# Substitutions in an antibody Fv against a lipoyl-binding domain

The target was a lipoyl-binding domain-containing protein from Alphaproteobacteria.

Target sequence: MKIRVKVPKLGLTIEEVTLSSWEKNEGDSVAADEVIATVEGDKANFEVVSPAAGRLLQRVANVGDLVPIGGEIAIVEIG

Starting Fv, numbered sequentially along each chain: VH: EVQLVESGGGLIQPGGSLRLSCAASGLTLKSYSLHWVRQAPGKGLEWVSVLQVRSPPSYADSVKGRFTISRNNSKNTLYLQMNSLRAEDTAIYYCARRSQFGFKSWGQGTLVTVSS VL: DIQMTQSPSSVSASVGDRVTITCRASQGIDGLVAWYQQKPGKAPQLLIYADSNLQSGVPPRFSGSGSGTDFTLTITSLQPEDFASYYCQQYTFNTGSTFGGGTKVEIK

The two are predicted to dock like this:
Amino acid sequence: MKIRVKVPKLGLTIEEVTLSSWEKNEGDSVAADEVIATVEGDKANFEVVSPAAGRLLQRVANVGDLVPIGGEIAIVEIG
Amino acid sequence: EVQLVESGGGLIQPGGSLRLSCAASGLTLKSYSLHWVRQAPGKGLEWVSVLQVRSPPSYADSVKGRFTISRNNSKNTLYLQMNSLRAEDTAIYYCARRSQFGFKSWGQGTLVTVSS
Amino acid sequence: DIQMTQSPSSVSASVGDRVTITCRASQGIDGLVAWYQQKPGKAPQLLIYADSNLQSGVPPRFSGSGSGTDFTLTITSLQPEDFASYYCQQYTFNTGSTFGGGTKVEIK
Repeated sequence: MKIRVKVPKLGLTIEEVTLSSWEKNEGDSVAADEVIATVEGDKANFEVVSPAAGRLLQRVANVGDLVPIGGEIAIVEIG
Repeated sequence: EVQLVESGGGLIQPGGSLRLSCAASGLTLKSYSLHWVRQAPGKGLEWVSVLQVRSPPSYADSVKGRFTISRNNSKNTLYLQMNSLRAEDTAIYYCARRSQFGFKSWGQGTLVTVSS
Repeated sequence: DIQMTQSPSSVSASVGDRVTITCRASQGIDGLVAWYQQKPGKAPQLLIYADSNLQSGVPPRFSGSGSGTDFTLTITSLQPEDFASYYCQQYTFNTGSTFGGGTKVEIK
């Protein structure tokens, strides 16, 4: 089963972010709530977590990409 | 099972220093956003500080410049160094792990009493 | 910084009553509100996240609602285990987090 990891709502007026770094590699095991990526808004960085335990199957976004709130950045395989 | 266990609280005079510890089991602390939250006796909850995975730490204005959050990855332990303690710092101090939208895991707390 | 003004500070209620607790934020924070239950001598427990989503294992008599600056926790039929203190929380990752002042729900 695959879960799509999306940029969550992060704050008051943030509509898009830049993917600034990955904290996990494709193939890595991840736990629920473990930080997998860092994104950058206008004035601060935010950390995106895996919603479930599994394996980071794909890093969909690249470092430097502009991603809207709700945009997909990763796929986590569970089960 | 995830467990967070705080320690290092005690009685200290104003102007003194303490270092709180939060030992973790069932998770690797370096991969999580980690928080300190305090609660004065009979009062509500007050956020104190966050240690993020990559980004710089942040502090509540009431403790900025006096408290320092850090972690030792090999000991899987979060710390709060508290300097220049004041009576209003008297509280139970909890460590907590952020989920996507809130604090899902909390320790039992450790009591800090700042009194002459 | 975003302030959370929580009311009432306490409420006396009977088993079976409906209890409503409100939080007002100093600015709009849609999607960023959590609610916690705390029993004496225990750490807080997450009840509601992102304004209205129930945390796993939380009974359906708890509900969260609201938008903009006004948010509400409702207990539709108070049970004996619900006598506790309740806190709202806002979180924005760039300004940290703030809690409301708390509401103690006591047996009448």

All structures and binding outcomes here are computational predictions, not measurements.

Trial 1. Heavy-chain S33T and V53L with light-chain D30G underperformed in silico against the starting design, the first reference. Heavy-chain V53 in CDR-H2 had rested against target E23, V35 and E47, while the other two residues only grazed the target. The variant could not be placed with confidence, so no new contacts explained the loss.

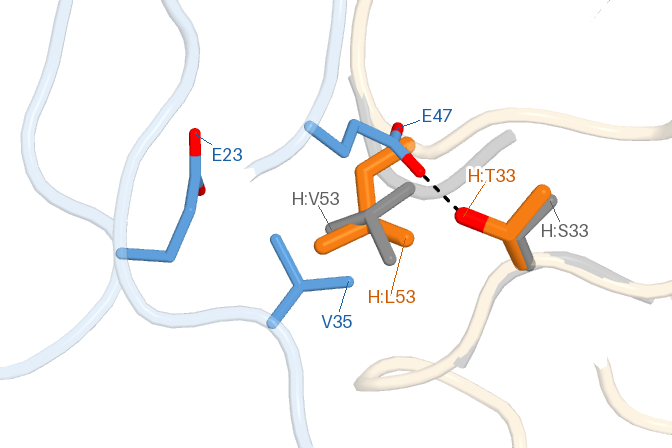
Heavy-chain V53L and S33T near target E23, V35 and E47, with old side chains in gray, new ones in orange and target residues in blue. The close-ups each come from a single predicted structure, whose polar contacts are dashed; the text counts only contacts that most of the models share.

Trial 2. Heavy-chain S31A and Q52R with light-chain F93I also underperformed. Heavy-chain S31 had hydrogen-bonded to target E34, heavy-chain Q52 had lain against target E47, and light-chain F93 had covered target L10 and F46. Alanine lacks serine's hydroxyl, which may have mattered, but the modelled complex was too uncertain to tell.

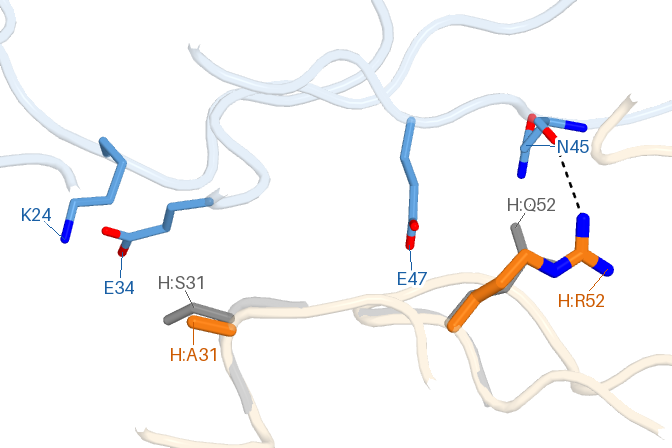
Heavy-chain S31A and Q52R with target K24, E34, N45 and E47.

Trial 3. With heavy-chain R97Y and S99R and light-chain G31W, the design underperformed, and the start remained the reference. Heavy-chain R97 in CDR-H3 had formed a salt bridge with target D33, which tyrosine cannot make. Without a reliable binding geometry, it was unclear whether the arginine introduced nearby could stand in for it.

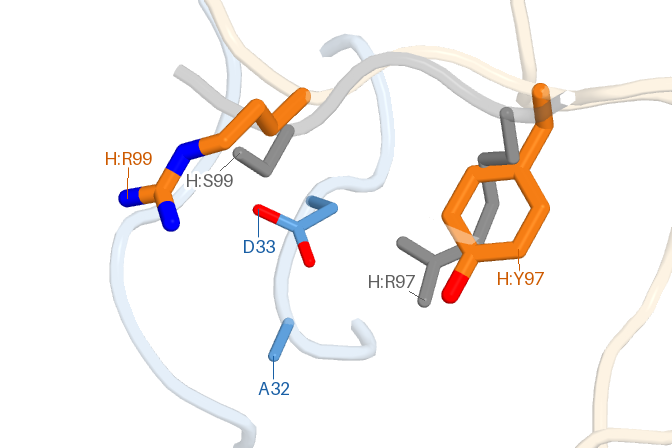
Heavy-chain R97Y and S99R beside target A32 and D33.

Trial 4. The heavy-chain CDR-H1 substitutions S31N, Y32F and S33I outperformed the reference in silico and were carried forward. Asparagine preserved the hydrogen bond to target E34 and the backbone pairing with target V35, and phenylalanine lay against target D33 and E34 as tyrosine had. Isoleucine packed against target V35, which serine had only brushed. That hydrophobic match was a plausible source of the gain, though it was not tested alone and contacts in the other heavy-chain loops also shifted.

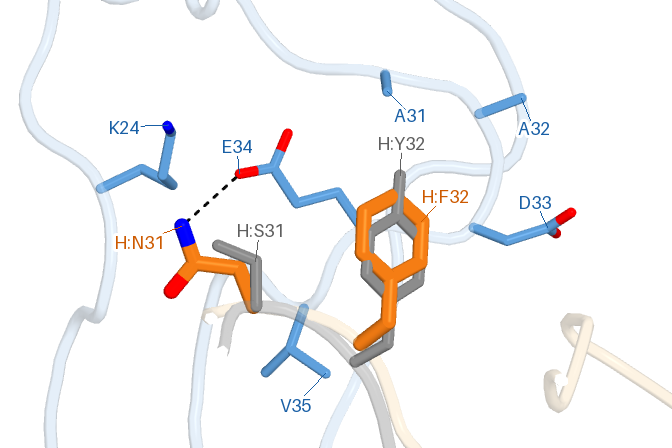
Heavy-chain Y32F and S31N alongside target D33, E34 and V35.

Trial 5. Heavy-chain Q52F and S55L in CDR-H2 outperformed the reference, and the variant took its place. Phenylalanine settled against target E47, with which glutamine had by then had little contact. Leucine gave up serine's side-chain hydrogen bond to that glutamate, kept the backbone one, and lay along target N45, F46 and E47. Covering this strand with larger nonpolar groups seemed worth more than the lost bond.

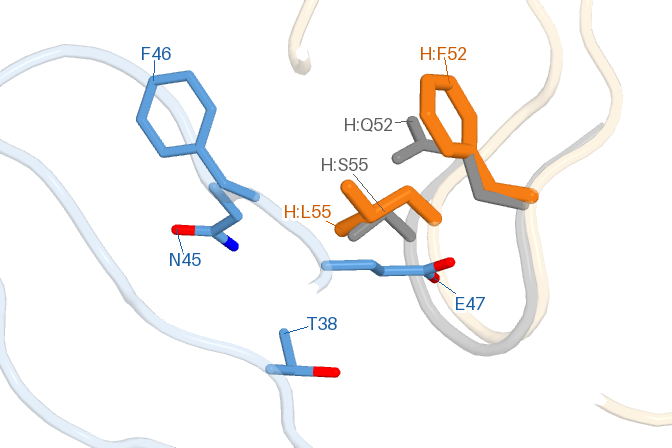
Heavy-chain S55L and Q52F with target T38, N45, F46 and E47.

Trial 6. Heavy-chain L55N, R97T and Q100F underperformed by a wide margin and were dropped. Asparagine exchanged leucine's packing along the strand for a hydrogen bond to the backbone of target N45, and threonine lost the salt bridge to target D33. Phenylalanine met target V49 and P51, where glutamine had met P8 and V49. Either the lost packing or the lost charge pair could have been costly.

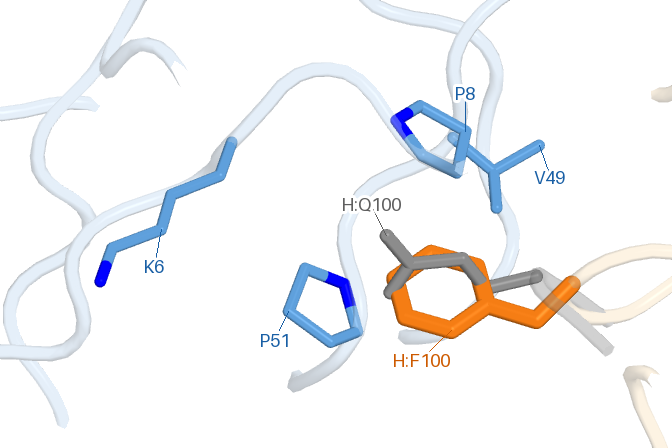
Heavy-chain Q100F among target K6, P8, V49 and P51.

Trial 7. Heavy-chain N31L with light-chain D30E and T92H performed about level with the reference, which was retained. Leucine lost the hydrogen bond to target E34 but still lay against it and paired with the backbone of target V35, suggesting that the side-chain bond was dispensable. Light-chain E30 lost a backbone hydrogen bond to target K9, and light-chain H92, like threonine, only skimmed target L10.

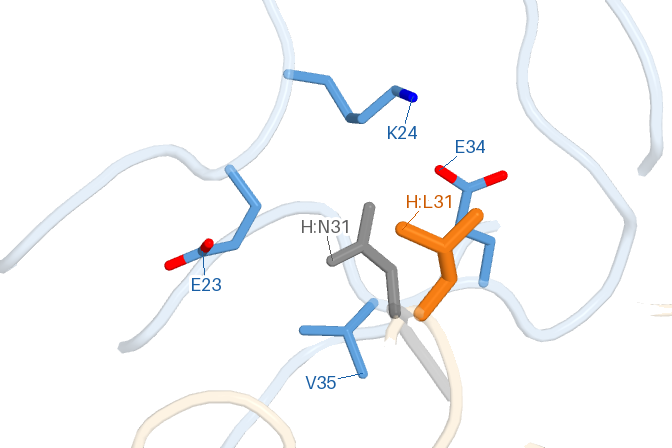
Heavy-chain N31L near target E23, K24, E34 and V35.

Trial 8. Heavy-chain S99G and F101Y, together with light-chain L32G and N94R, outperformed the reference in silico and were kept. In CDR-H3, tyrosine packed against target P8, whereas phenylalanine had by then held no stable contact. Aromatic rings often sit well on proline, so this may have helped, as may new CDR-H2 packing on target S21 and E23. The other substitutions all reduced contact: the glycines with target D33 and G11, and the arginine with target F46.

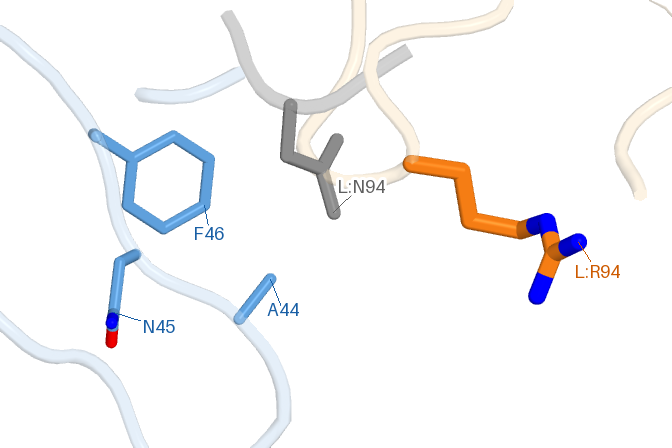
Light-chain N94R with target A44, N45 and F46.

Trial 9. Heavy-chain L34M and F103L with light-chain T92N outperformed the reference and were adopted. None of the new residues held a lasting contact, and the light-chain substitution gave up packing on target L12, so their own contacts did not explain the result. The effect may have been indirect, through the shape of CDR-H3, since heavy-chain Q100 and Y101 gained hydrogen bonds to the backbone of target E47 and K9, respectively.

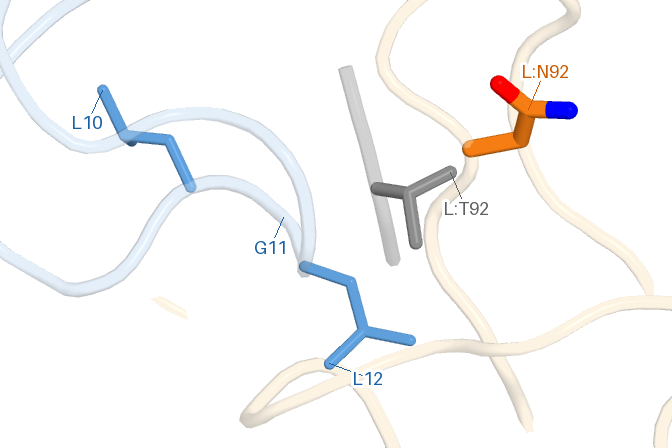
Light-chain T92N beside target L10, G11 and L12.

Trial 10. Pairing heavy-chain Y101K with light-chain I29D gave a design that greatly underperformed the reference. Lysine reproduced neither tyrosine's packing on target P8 nor its hydrogen bond to the backbone of target K9, and neighbouring heavy-chain Q100 lost contacts too. Light-chain position 29 stayed marginal to target L12, although a charge at this usually inward-facing position might also have disturbed CDR-L1.

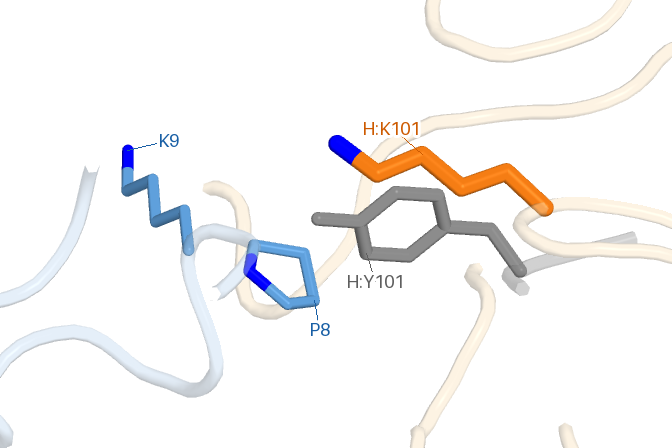
Heavy-chain Y101K next to target P8 and K9.

Trial 11. Heavy-chain I33R and light-chain F93W likewise underperformed by a large margin. Arginine kept the contact with target V35 and reached target E47, but formed no salt bridge, while CDR-H2 lost packing on target S21 and T38. A long, charged side chain may have crowded that region. In CDR-L3, tryptophan lost phenylalanine's contacts with target L10 and F46, at a cost that could not be separated out.

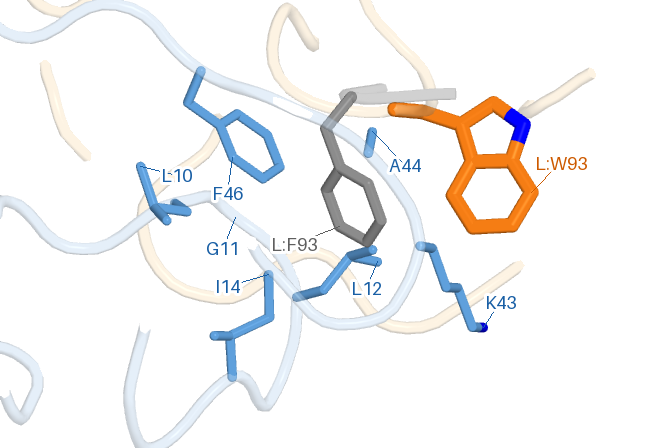
Light-chain F93W with surrounding target residues including L10, L12, A44 and F46.

Trial 12. Heavy-chain R98S with light-chain G31N and F93Y outperformed the reference in silico, and the variant replaced it. In CDR-L1, asparagine lay along target K9, L10 and G11, where glycine had made no stable contact, and adjacent light-chain D30 gained hydrogen bonds to the backbone of target G11 and T13. This hold on the target loop probably outweighed the contacts lost by tyrosine, which left target L10 and only grazed F46. Heavy-chain position 98 remained peripheral.

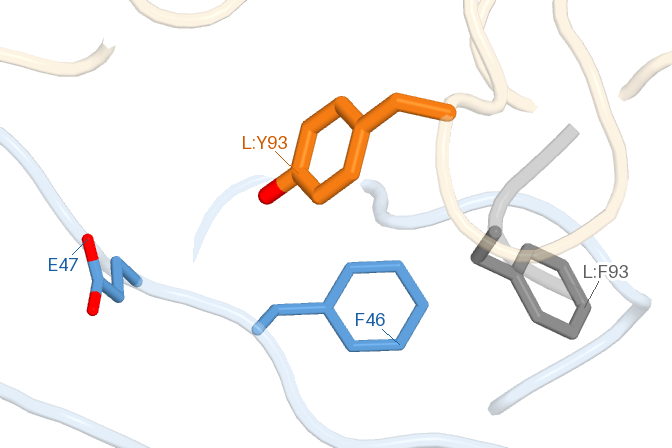
Light-chain F93Y near target F46 and E47, with the old binder superposed on the new pose.

Trial 13. The heavy-chain substitutions F52P, R97N and S98D underperformed heavily. Proline lost most of the contact with target E47, and asparagine reduced the salt bridge with target D33 to a hydrogen bond. The new aspartate also sat near that acidic residue, so the local charge probably became less favorable. The CDR-L1 contacts with the target loop shifted as well.

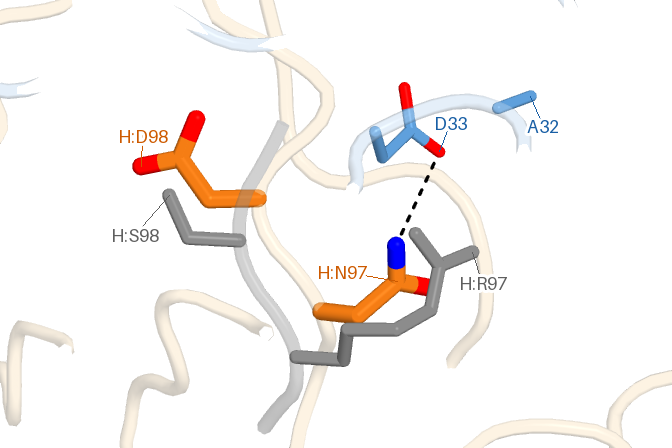
Heavy-chain R97N and S98D by target A32 and D33.

Trial 14. Heavy-chain Y101D and light-chain D30L underperformed the reference. Aspartate lost tyrosine's contacts with target P8 and K9, and leucine's side chain could not hydrogen-bond to the backbone of target G11 and T13. Light-chain N31 came away from the same loop. Both substitutions removed contacts from this stretch, so either might have been responsible.

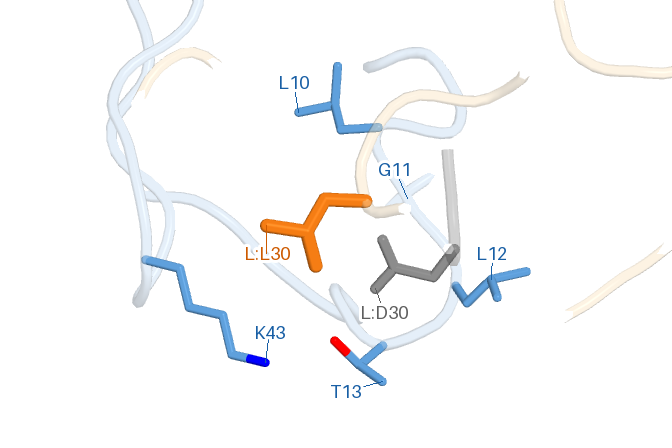
Light-chain D30L near target L10, G11, L12 and T13, with the old binder overlaid on the new pose.

Trial 15. With heavy-chain I33W and R54Y, the design far underperformed the reference in silico. Tryptophan added contacts with target E47 and V49, including a hydrogen bond to the glutamate, but heavy-chain N31, F52 and L55 each lost an interaction, again suggesting crowding. Tyrosine still touched target E23 but lacked arginine's salt bridge to it and hydrogen bond to target S21. Extra aromatic surface apparently did not compensate.

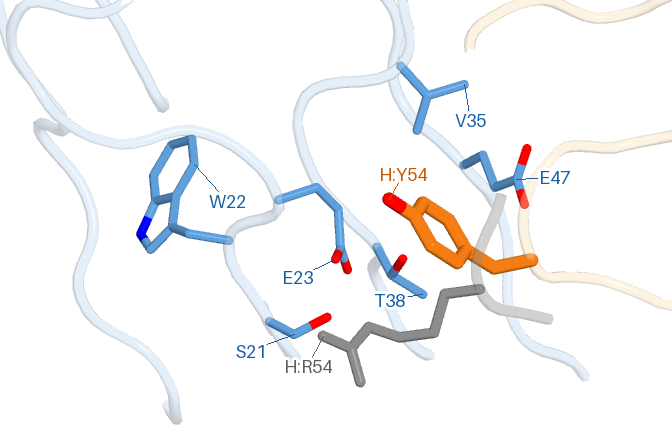
Heavy-chain R54Y among target S21, E23, V35 and E47.

Trial 16. Heavy-chain L55G, S98Q and K104R underperformed markedly, leaving the reference unchanged. Glycine kept the backbone hydrogen bond to target E47 but lost all of leucine's packing on target T38, N45, F46 and E47. That seemed the likeliest cause, since arginine preserved lysine's salt bridge to target D33 and glutamine stayed peripheral. However, heavy-chain Q100 also lost its hydrogen bonds to the target backbone.

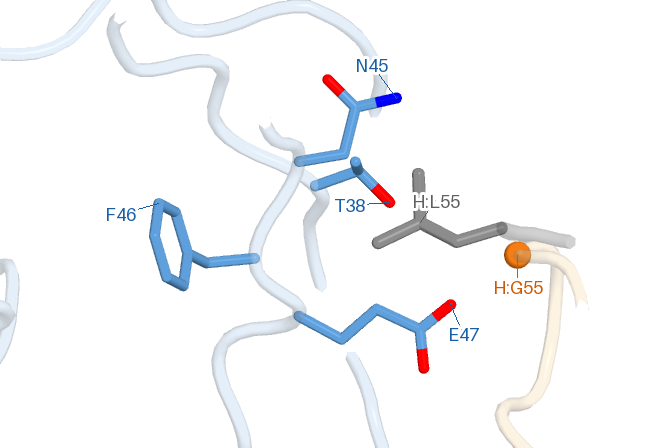
Heavy-chain L55G with target T38, N45, F46 and E47.

The best design was that of trial 12, which far outperformed the start in silico and had a confidently predicted interface. It carried heavy-chain S31N, Y32F, S33I, L34M, Q52F, S55L, R98S, S99G, F101Y and F103L, and light-chain G31N, L32G, T92N, F93Y and N94R. In its model, light-chain N92 and R94 had come to rest on target L12 and A44, respectively.

Final sequence: VH: EVQLVESGGGLIQPGGSLRLSCAASGLTLKNFIMHWVRQAPGKGLEWVSVLFVRLPPSYADSVKGRFTISRNNSKNTLYLQMNSLRAEDTAIYYCARSGQYGLKSWGQGTLVTVSS VL: DIQMTQSPSSVSASVGDRVTITCRASQGIDNGVAWYQQKPGKAPQLLIYADSNLQSGVPPRFSGSGSGTDFTLTITSLQPEDFASYYCQQYNYRTGSTFGGGTKVEIK

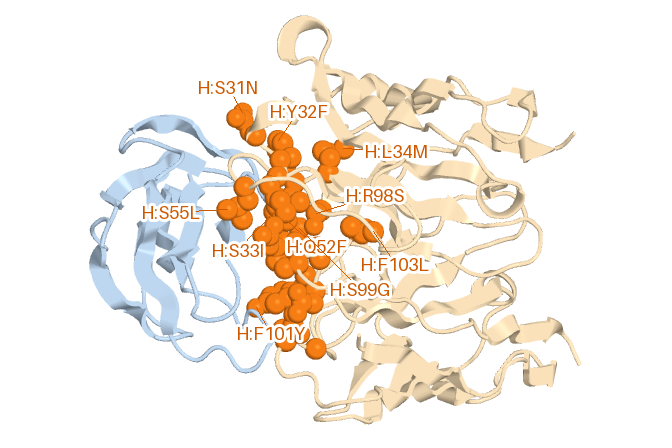
The whole final complex, with the target in pale blue, the binder in pale orange and side chains that differ from the start as orange spheres.

The predictions favored nonpolar cover from the heavy chain over target V35 and the strand around target E47: isoleucine at heavy-chain position 33, phenylalanine at 52, valine at 53 and leucine at 55, supported by hydrogen bonds from the CDR-H2 backbone. They also favored positive charges facing the nearby acidic residues, with heavy-chain R54 at target E23 and heavy-chain R97 and K104 at target D33. Heavy-chain position 31 paired with target V35 through its backbone and appeared more tolerant of side-chain changes.

Along the target loop from P8 to T13, the preferred residues combined packing with hydrogen bonds to the target backbone: heavy-chain Y101 and the short polar light-chain D30 and N31. Heavy-chain Q100 linked that loop to the strand. Designs fared worse when they removed the arginine at heavy-chain 54 or 97, replaced heavy-chain L55 with a small or polar residue, put a very large residue at heavy-chain 33, or placed a charge at heavy-chain 101. Because every substitution came with others, these preferences remain inferences from the pattern across trials.